The target is a bacterial DUF7660 domain-containing protein: MNTKEINTRDDFIKFLENLSSNARNNRSEWESKDLPSYFESMASWVEDMDGYYLNQKLPVPENVNWTFIADILMAARVYE

The starting binder is an antibody Fv: VH: QVQLVQSGAEVKKPGSSVKVSCKASGGKFIFSKYSWVRQAPGQGLEYLGEVAVFEDTINYNKKFKGRVTITADKSTSTAYMELSSLRSEDTAVYYCARDSFFGSKDGFGFQYWGQGTMVTVSS VL: DVVMTQSPLSLPVTLGQPASISCRSSQSLVASLGYIMLNWFQQRPGQSPRRLIYKASNRSSGVPDRFSGSGSGTDFTLKISRVEAEDVGVYYCMQDLAIPDTFGQGTKLEIK

Predicted starting complex, target first:
């Protein structure tokens, strides 16, 4: 799923709907087993996220935007 | 512990193709970037390209554009580099290197390297 | 492409003495939030490269503290405070700010 295409409020709504469906239908792909684990993964990702952007030769986000929130939510499924 | 194990040495004729594999163990394959670097005998290091697995993003050194294909297979935790239209000057050791997001303090700059794969191109 | 220039290219050193290797880039390697996208590698004879230093000055895990990196912008230095026999090999700087990633020519360190 390409979060770079998530730039508007409407994009983000569709993204969340797709993420919900993915969590329901592809549960085995999610390393996060429950809500506490998912939130722990978000926190760990946000702590470590600079490498994610720098490894792609991208600027590290300094401001919240729809793409950035989508990045967090996608990573938290599988980040430890 | 992260390990990168590459496929064995190959001898190829000019004009053919070679595909080198890099099997990763340890860490999360999906949270990694795999880069390919080569070293001709007695020479320095030369970057070929990379794949960022989670983002499904591939970048190539334009010097090799059209001849290098880099892929990743999540089901086998294996990255691949294929070089086509081989020439004798492509004789080199081909390395894979891995960046990881784990512990942002240590996850940059080709943290882990494979053992290298010798590719010899001769008539 | 970003050009990385190392000096010296050949570095004979007496055992136990310090060594210093210079690396210069054709453009600033300072990225977002002040990260410096410059890395140092050691390649011992017959071996794969091994990362010594990342982000200009951070020593990789398992690397002896006699290795240190410094610099910012376009000028960088790798120092070995006391050269040991196992330090023989070729040292490379590399930038990973811009595609393609590029390496210096290498500095061959030998015990004289």
């Amino acid at each position: 799923m390409n979060t770079k295409e998530i730039n508007t409020r409407d994009d983000f709504i569709k993204f969340l709907e797709n993420l919900s469906s993915n969590a329901r239908n592809n549960r085995s792909e999610w390393e996060s087993k429950d809500l506490p684990s998912y939130f722990e993964s978000m926190a760990s990702w946000v702590e470590d996220m600079d490498g994610y952007y720098l490894n792609q030769k991208l600027p590290v986000p300094e401001n919240v935007n729809w793409t950035f929130i989508a990045d967090i939510l996608m990573a938290a499924r599988v980040y430890e | 512990q992260v390990q990168l194990v590459q496929s064995g040495a190959e001898v190829k004729k000019p004009g053919s193709s070679v595909k080198v594999s890099c099997k990763a163990s340890g860490g999360k394959f999906i949270f990694s970037k795999y880069s390919w670097v080569r070293q001709a005998p007695g020479q320095g290091l030369e970057y070929l390209g990379e794949v960022a697995v989670f983002e499904d993003t591939i970048n190539y050194n334009k010097k090799f554009k059209g001849r290098v294909t880099i892929t990743a297979d999540k089901s086998t935790s294996t990255a691949y580099m294929e070089l086509s239209s081989l020439r004798s000057e492509d004789t080199a050791v081909y390395y894979c290197a891995r960046d990881s997001f784990f512990g942002s303090k240590d996850g940059f700059g080709f943290q882990y390297w494979g053992q290298g794969t010798m590719v010899t191109v001769s008539s | 492409d970003v050009v990385m220039t190392q000096s010296p290219l050949s570095l004979p050193v007496t055992l136990g003495q310090p060594a210093s290797i210079s690396c210069r880039s054709s453009q600033s390697l300072v990225a977002s939030l002040g990260y410096i996208m410059l890395n140092w590698f050691q390649q011992r004879p017959g071996q794969s490269p091994r990362r010594l230093i990342y982000k200009a000055s951070n020593r990789s895990s398992g690397v002896p503290d006699r290795f240190s990196g410094s610099g910012s912008g376009t000028d960088f230095t790798l120092k070995i405070s006391r050269v040991e026999a196992e330090d023989v090999g070729v040292y490379y700087c590399m930038q990973d700010l811009a595609i393609p990633d590029t390496f210096g020519q290498g500095t061959k360190l030998e015990i004289k």

The site is largely helical. Heavy-chain loops cover Y52, N55 and a hydrophobic patch around A75, V78 and Y79, while the light chain meets D50, L54 and the loop from K57 to E62. Target residues carry no prefix; antibody residues carry H: or L: and are numbered sequentially along each chain. However plausible, the structures and binding effects described here are computed, not measured. Each mutant is built on and compared with the baseline, the best design so far.

The first mutant is H:F102L/L:I99R. At the outset, H:F102 only grazes Y79, and L:I99 rests against K57. The mutant is predicted to bind more strongly and becomes the baseline. H:L102 fits against W45, Y52 and Y79, with a hydrogen bond from its backbone to W45. L:R99 keeps the K57 contact and bonds to the Q56 backbone, although H:E50 loses its salt bridge to K57. Leucine may settle among the aromatic rings more easily than phenylalanine, but either swap could account for the gain.

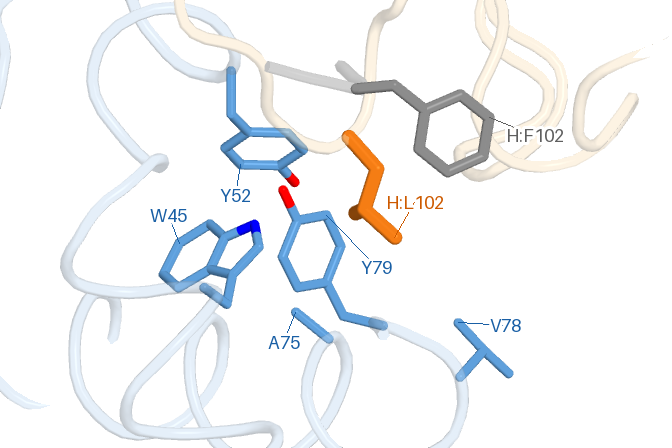
H:F102L near W45, Y52 and Y79, with the old binder laid onto the new pose, the old side chain gray, the new one orange and target residues blue. Each close-up shows one of several predicted models, with close polar atoms joined by dashes; a bond that most other predictions lack is treated as absent in the text.

In H:F101H/L:L33T, the swaps replace a ring lying against Y52, N55 and Q56 and a leucine touching V60 and E62. The expectation is that they weaken binding, so the baseline stands. Histidine contacts G51 and N55, threonine reaches only V60, and neighboring L:S32 loses its hold on V60. Both replacements are smaller and more polar, and probably cover the surface less well.

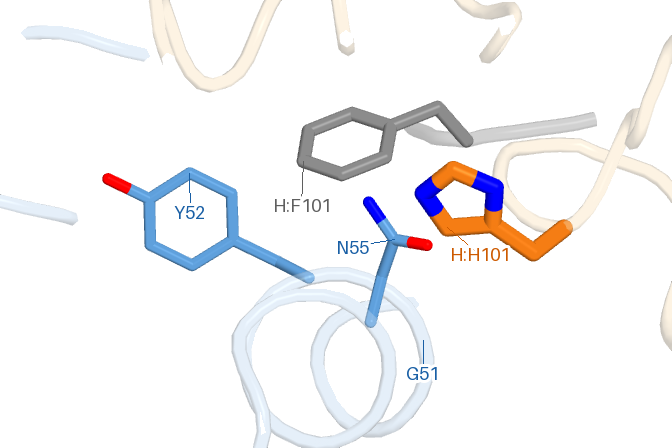
H:F101H beside G51, Y52 and N55, with the old binder laid onto the new pose.

H:F31I/L:N58D alters a phenylalanine that touches V78 and Y79 and an asparagine with no lasting target contact. With these swaps, modelled binding appears greatly enhanced, and both are carried forward. H:I31 retains Y79, H:I30 takes up V78, H:F54 meets A75, and the H:F101 backbone bonds to N55. L:D58 has no steady partner. The smaller residue at H:31 may let nearby loops seat better, though the swaps are not tested apart.

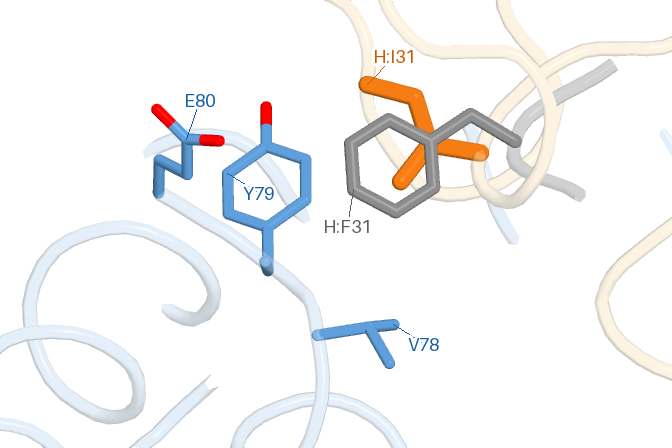
H:F31I beside V78, Y79 and E80.

H:S104T adds a methyl group to a serine that hydrogen-bonds to the D48 backbone through both its own backbone and its hydroxyl. This mutant is expected to bind on par with the baseline and is not retained. The bond between backbones survives while the hydroxyl bond disappears, suggesting that the side chain contributes little here.

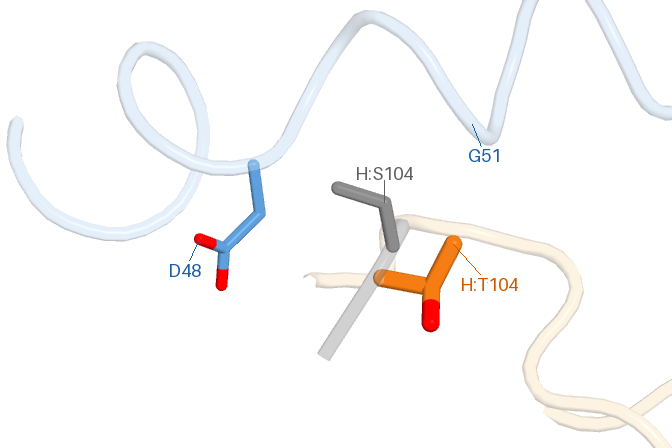
H:S104T with D48 and G51.

H:L102I/H:G103R changes adjacent residues. The leucine contacts Y52, A75 and Y79 and bonds through its backbone to W45; the glycine skims D48, G51, Y52, N55 and Y79. The prediction is that the pair weakens binding sharply, and it is set aside. H:I102 trades the leucine's contacts for a backbone bond to Y79, and arginine makes only glancing contacts. A long side chain in place of glycine may push the loop out of position.

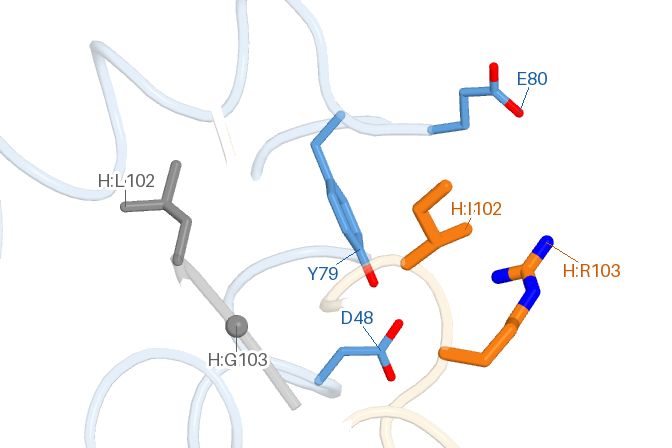
H:L102I/H:G103R near D48, Y79 and E80, with the old binder laid onto the new pose.

L:Y35R replaces a tyrosine that lies across D50 and L54 and hydrogen-bonds to D50. In its presence, computed binding appears greatly diminished, so tyrosine stays. Arginine touches both residues and forms a salt bridge with D50, while L:L33 loses E62. A flexible, charged side chain is costly to order and desolvate, which may explain why the ion pair cannot substitute for a rigid ring and its hydroxyl.

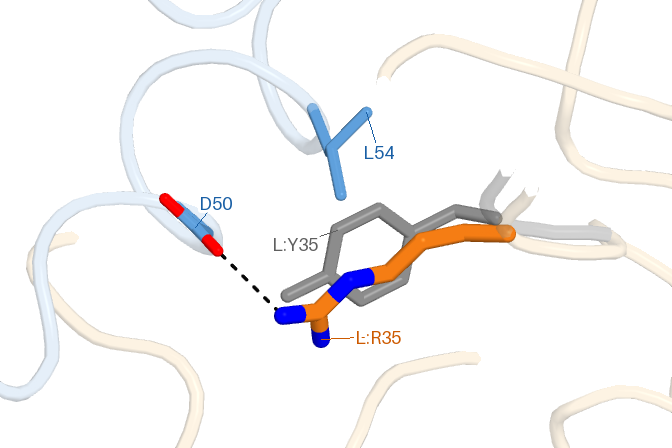
L:Y35R with D50 and L54.

H:L102I alone moves the branch point of the side chain that contacts Y52, A75 and Y79. The mutant is predicted to bind more weakly than the baseline, which keeps leucine. Isoleucine preserves the backbone bond to W45 and touches W45, A75 and Y79, but misses Y52; the H:F101 backbone bond to N55 also goes. Shape seems to matter even at equal size. The loss is smaller than with H:L102I/H:G103R, implying that arginine adds a penalty in that pair.

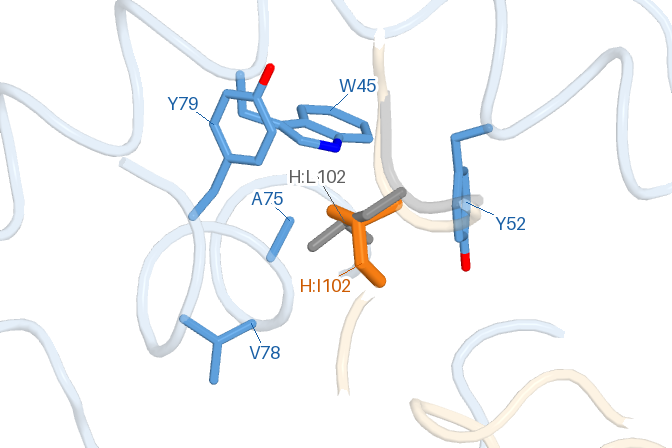
H:L102I among W45, Y52, A75, V78 and Y79.

H:L102I/L:S32W combines the same swap with replacement of a serine that nestles against P59 and V60 and bonds to the V60 backbone. The expected result is much weaker binding, and neither swap is kept. Isoleucine behaves as it does alone, while tryptophan lies along K57, L58 and P59 without the V60 bond. The deeper loss points to tryptophan, whose bulk probably suits this loop less well than a small hydrogen-bonding group.

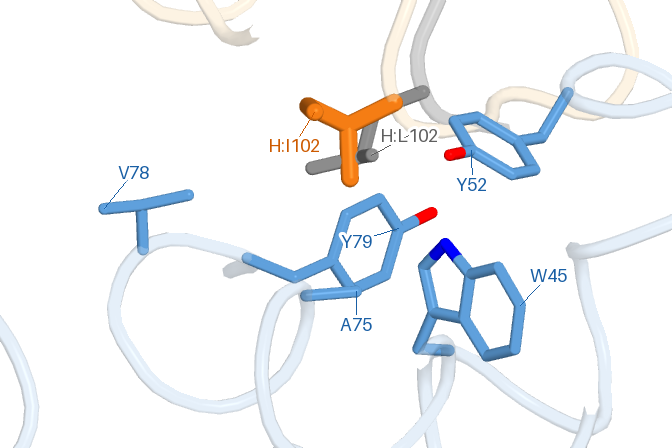
The H:L102I swap of the double mutant, with W45, Y52, A75, V78 and Y79.

H:F101Y adds a hydroxyl to the ring resting on Y52, N55 and Q56. With this swap, modelled binding appears enhanced, and the mutant becomes the baseline. Tyrosine keeps those contacts and the backbone bond to N55. Elsewhere, H:K33 bonds to N55, H:I31 reaches E80 and L:D96 pairs with K57, while the H:E55 salt bridge to K4 and the L:R99 bond to Q56 lapse. The hydroxyl has no evident target partner, so the benefit may be indirect.

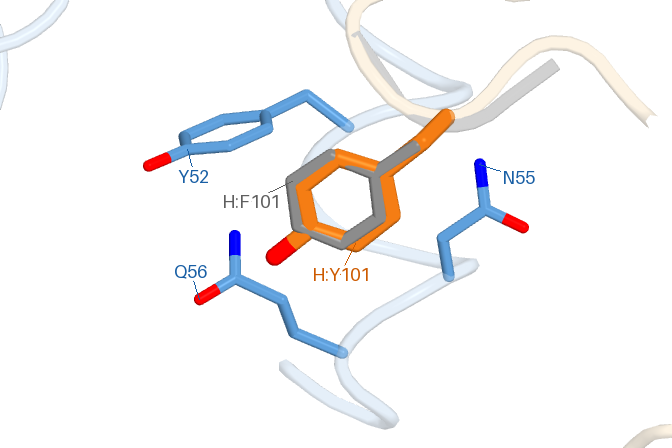
H:F101Y against Y52, N55 and Q56.

L:L33K puts a positive charge where leucine touches V60 and E62. Binding is predicted to match the baseline, which is retained. Lysine keeps V60 and forms a salt bridge with D50, but the E62 contact is lost, as are those of H:I31 with E80 and L:D96's charge with K57. The gains and losses plausibly cancel.

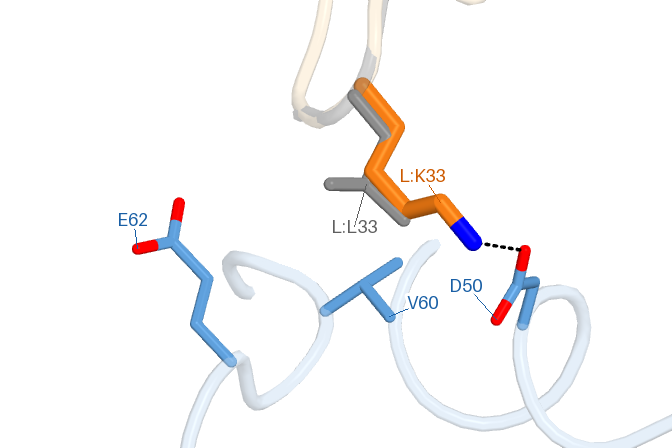
L:L33K with D50, V60 and E62.

H:L102F/L:R99L restores phenylalanine where leucine meets Y52, A75 and Y79, and replaces the arginine lying against K57. The prediction is that binding falls steeply, so the baseline holds. Phenylalanine touches W45 and V78 as well as the leucine's packing partners, but lacks the backbone bond to W45. L:L99 still meets K57, and H:K33 loses its bond to N55. The larger ring may hold the backbone away from W45, although the light-chain swap could also contribute.

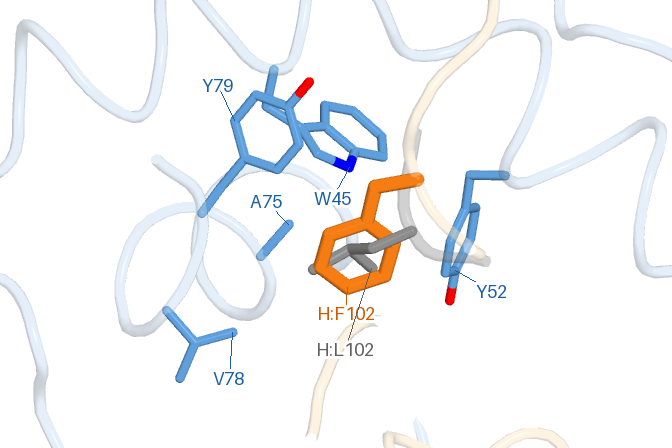
H:L102F among W45, Y52, A75, V78 and Y79.

H:E50A/H:S104M changes a glutamate that now only brushes N55 and the serine whose backbone pairs with that of D48. In their presence, computed binding appears unaffected, and neither is adopted. Alanine makes no lasting contact. Methionine keeps a backbone bond to D48 and adds packing against D50 and G51, while H:L102 loses A75. Both positions seem tolerant, unless opposing effects mask each other.

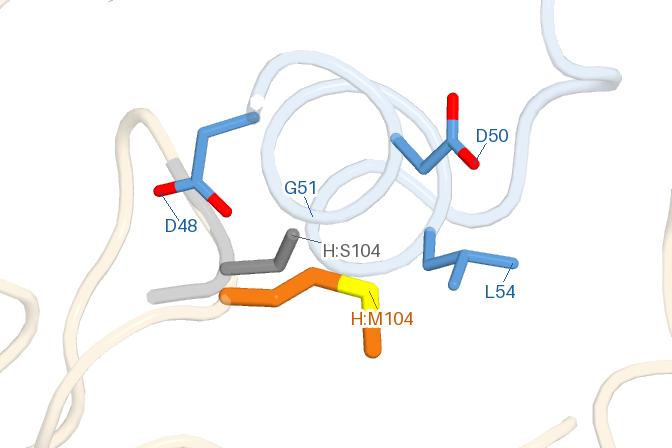
H:S104M near D48, D50, G51 and L54.

L:L97F enlarges a residue in marginal contact with K57. The mutant is expected to bind about as well as the baseline and is not carried forward. Phenylalanine likewise only grazes K57, and the L:D96 salt bridge disappears. This side chain probably lies too far out for added bulk to help.

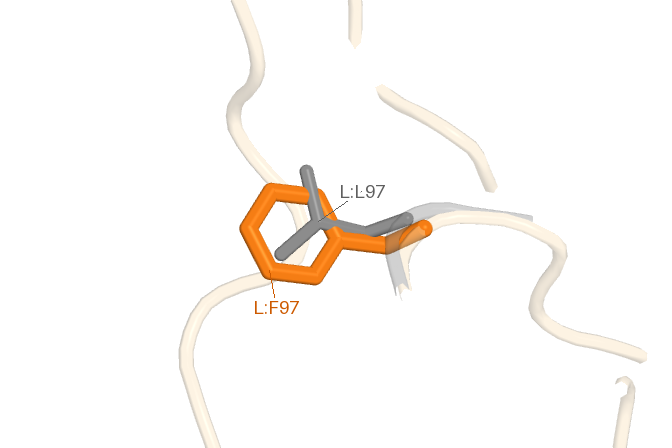
L:L97F, with no target residue close enough to be drawn.

L:M37I/L:D101Q replaces a methionine touching L54 and an aspartate salt-bridged to K57. The expectation is that binding stays about the same, leaving the baseline in place. Isoleucine has no steady target contact, and glutamine scarcely reaches K57. The contacts do not explain why these losses cost so little; perhaps other residues around L54 and K57 suffice.

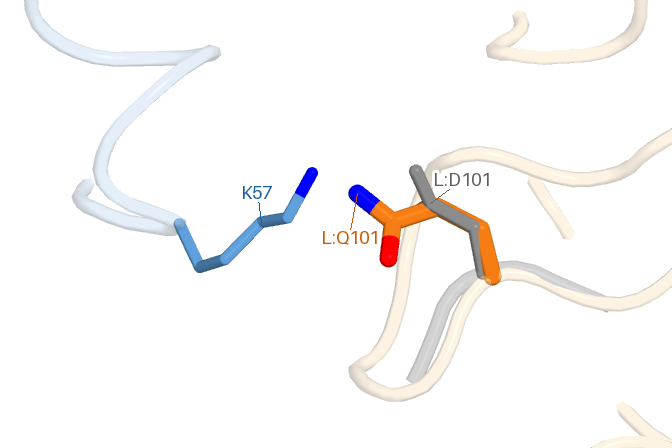
L:D101Q beside K57.

H:L102K/L:R99Y brings a charge to the position facing Y52, A75 and Y79, and a ring to the one against K57. With this pair, modelled binding appears severely diminished, and the mutant is dropped. Lysine lies against D48 and Y79 and bonds to the E80 backbone, abandoning W45, Y52 and A75. Tyrosine maintains the K57 contact. A reluctance to bury lysine's charge is a likely cause, though its effect is not isolated.

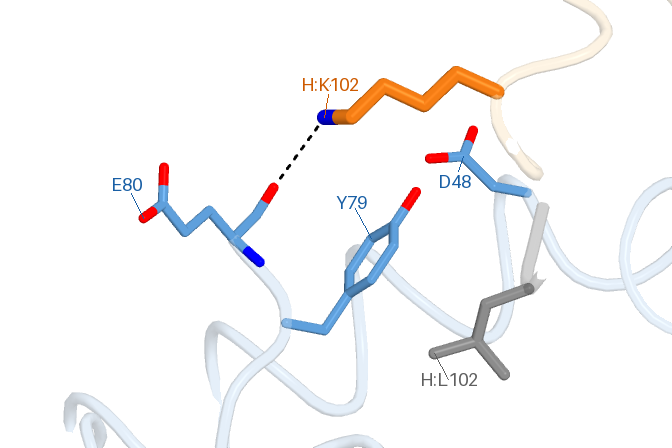
H:L102K near D48, Y79 and E80, with the old binder laid onto the new pose.

H:K28T/H:G103R replaces a lysine that pairs with E31 and bonds to the V78 backbone, along with the glycine skirting D48, Y52 and Y79. This mutant is predicted to bind far more weakly and is not kept. Threonine makes no lasting contact, arginine leans on D48 and Y79, and H:I31 loses Y79 and E80. Both the missing lysine interactions and crowding by arginine may be responsible.

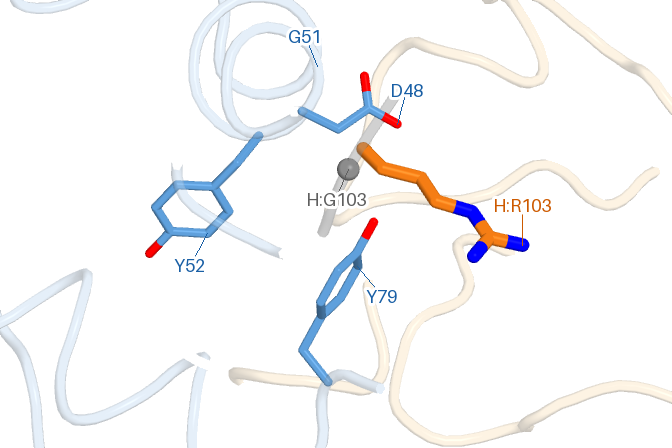
H:G103R with D48, G51, Y52 and Y79.

H:I30T/H:L102F alters the isoleucine on V78 and the leucine on Y52, A75 and Y79. The prediction is a large loss of binding, so the baseline is unchanged. Threonine lets go of V78, and phenylalanine again contacts the aromatic patch without the backbone bond to W45. That recurrence supports a poor fit for the ring, but lost hydrophobic contact at H:30 may matter too.

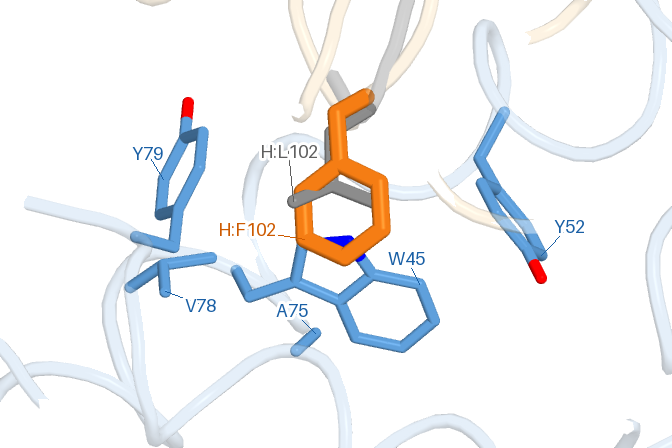
H:L102F with W45, Y52, A75, V78 and Y79.

H:G103R/L:L33D replaces the glycine close to D48, Y52 and Y79 and the leucine on V60 and E62. In their presence, computed binding appears greatly diminished, and both are set aside. The mutant cannot be placed reliably on the target, so its contacts offer no explanation. Crowding at H:103 and repulsion between aspartate and E62 remain conjectures.

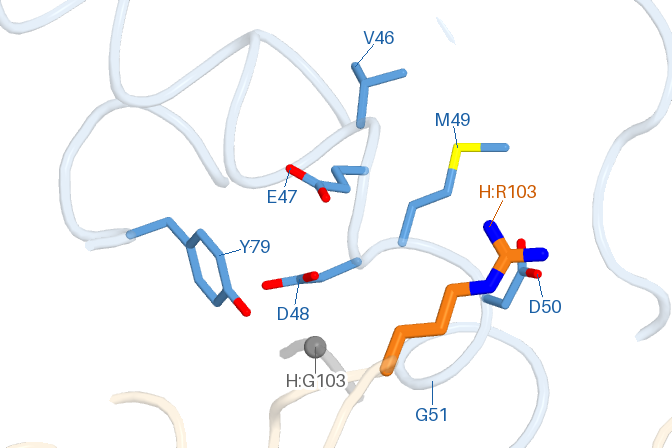
H:G103R near D48, D50, G51 and Y79, with the mutant laid onto the earlier design's pose.

The best design of the series is H:F31I/H:F101Y/H:F102L/L:N58D/L:I99R. Its interface is modelled with confidence, and it is predicted to bind far better than the starting antibody.

Its sequence is: VH: QVQLVQSGAEVKKPGSSVKVSCKASGGKFIISKYSWVRQAPGQGLEYLGEVAVFEDTINYNKKFKGRVTITADKSTSTAYMELSSLRSEDTAVYYCARDSYLGSKDGFGFQYWGQGTMVTVSS VL: DVVMTQSPLSLPVTLGQPASISCRSSQSLVASLGYIMLNWFQQRPGQSPRRLIYKASDRSSGVPDRFSGSGSGTDFTLKISRVEAEDVGVYYCMQDLARPDTFGQGTKLEIK

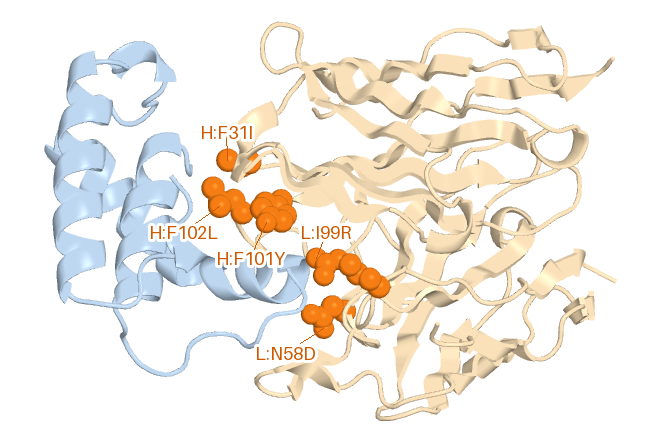
The whole final complex, with the target pale blue, the binder pale orange and side chains that differ from the start as orange spheres.

The predictions favor a binder whose third heavy-chain loop fits closely against W45, Y52, N55, A75 and Y79. At H:101 they prefer tyrosine to phenylalanine. At H:102 they prefer leucine, which combines hydrophobic packing with a backbone bond to W45, followed by glycine at H:103. Around this center, the favored design places aliphatic side chains at H:30 and H:31 against V78 and Y79, and lysine at H:28 opposite E31, though the evidence for these comes from paired swaps. On the light chain, the predictions favor tyrosine at L:35 across D50 and L54 and a small hydrogen-bonding residue at L:32 beside V60. Arginine at L:99 accompanies the best results but is never tested alone.

The changes to avoid, on these predictions, are isoleucine, phenylalanine or lysine at H:102, arginine at H:103 or L:35, tryptophan at L:32, and smaller polar residues at H:101 and L:33 together. There is more latitude at H:50, H:104, L:37, L:97 and L:101. An added salt bridge or a larger side chain does not by itself improve predicted binding, which seems to depend more on side-chain shapes that preserve both close packing and hydrogen bonds involving the backbone.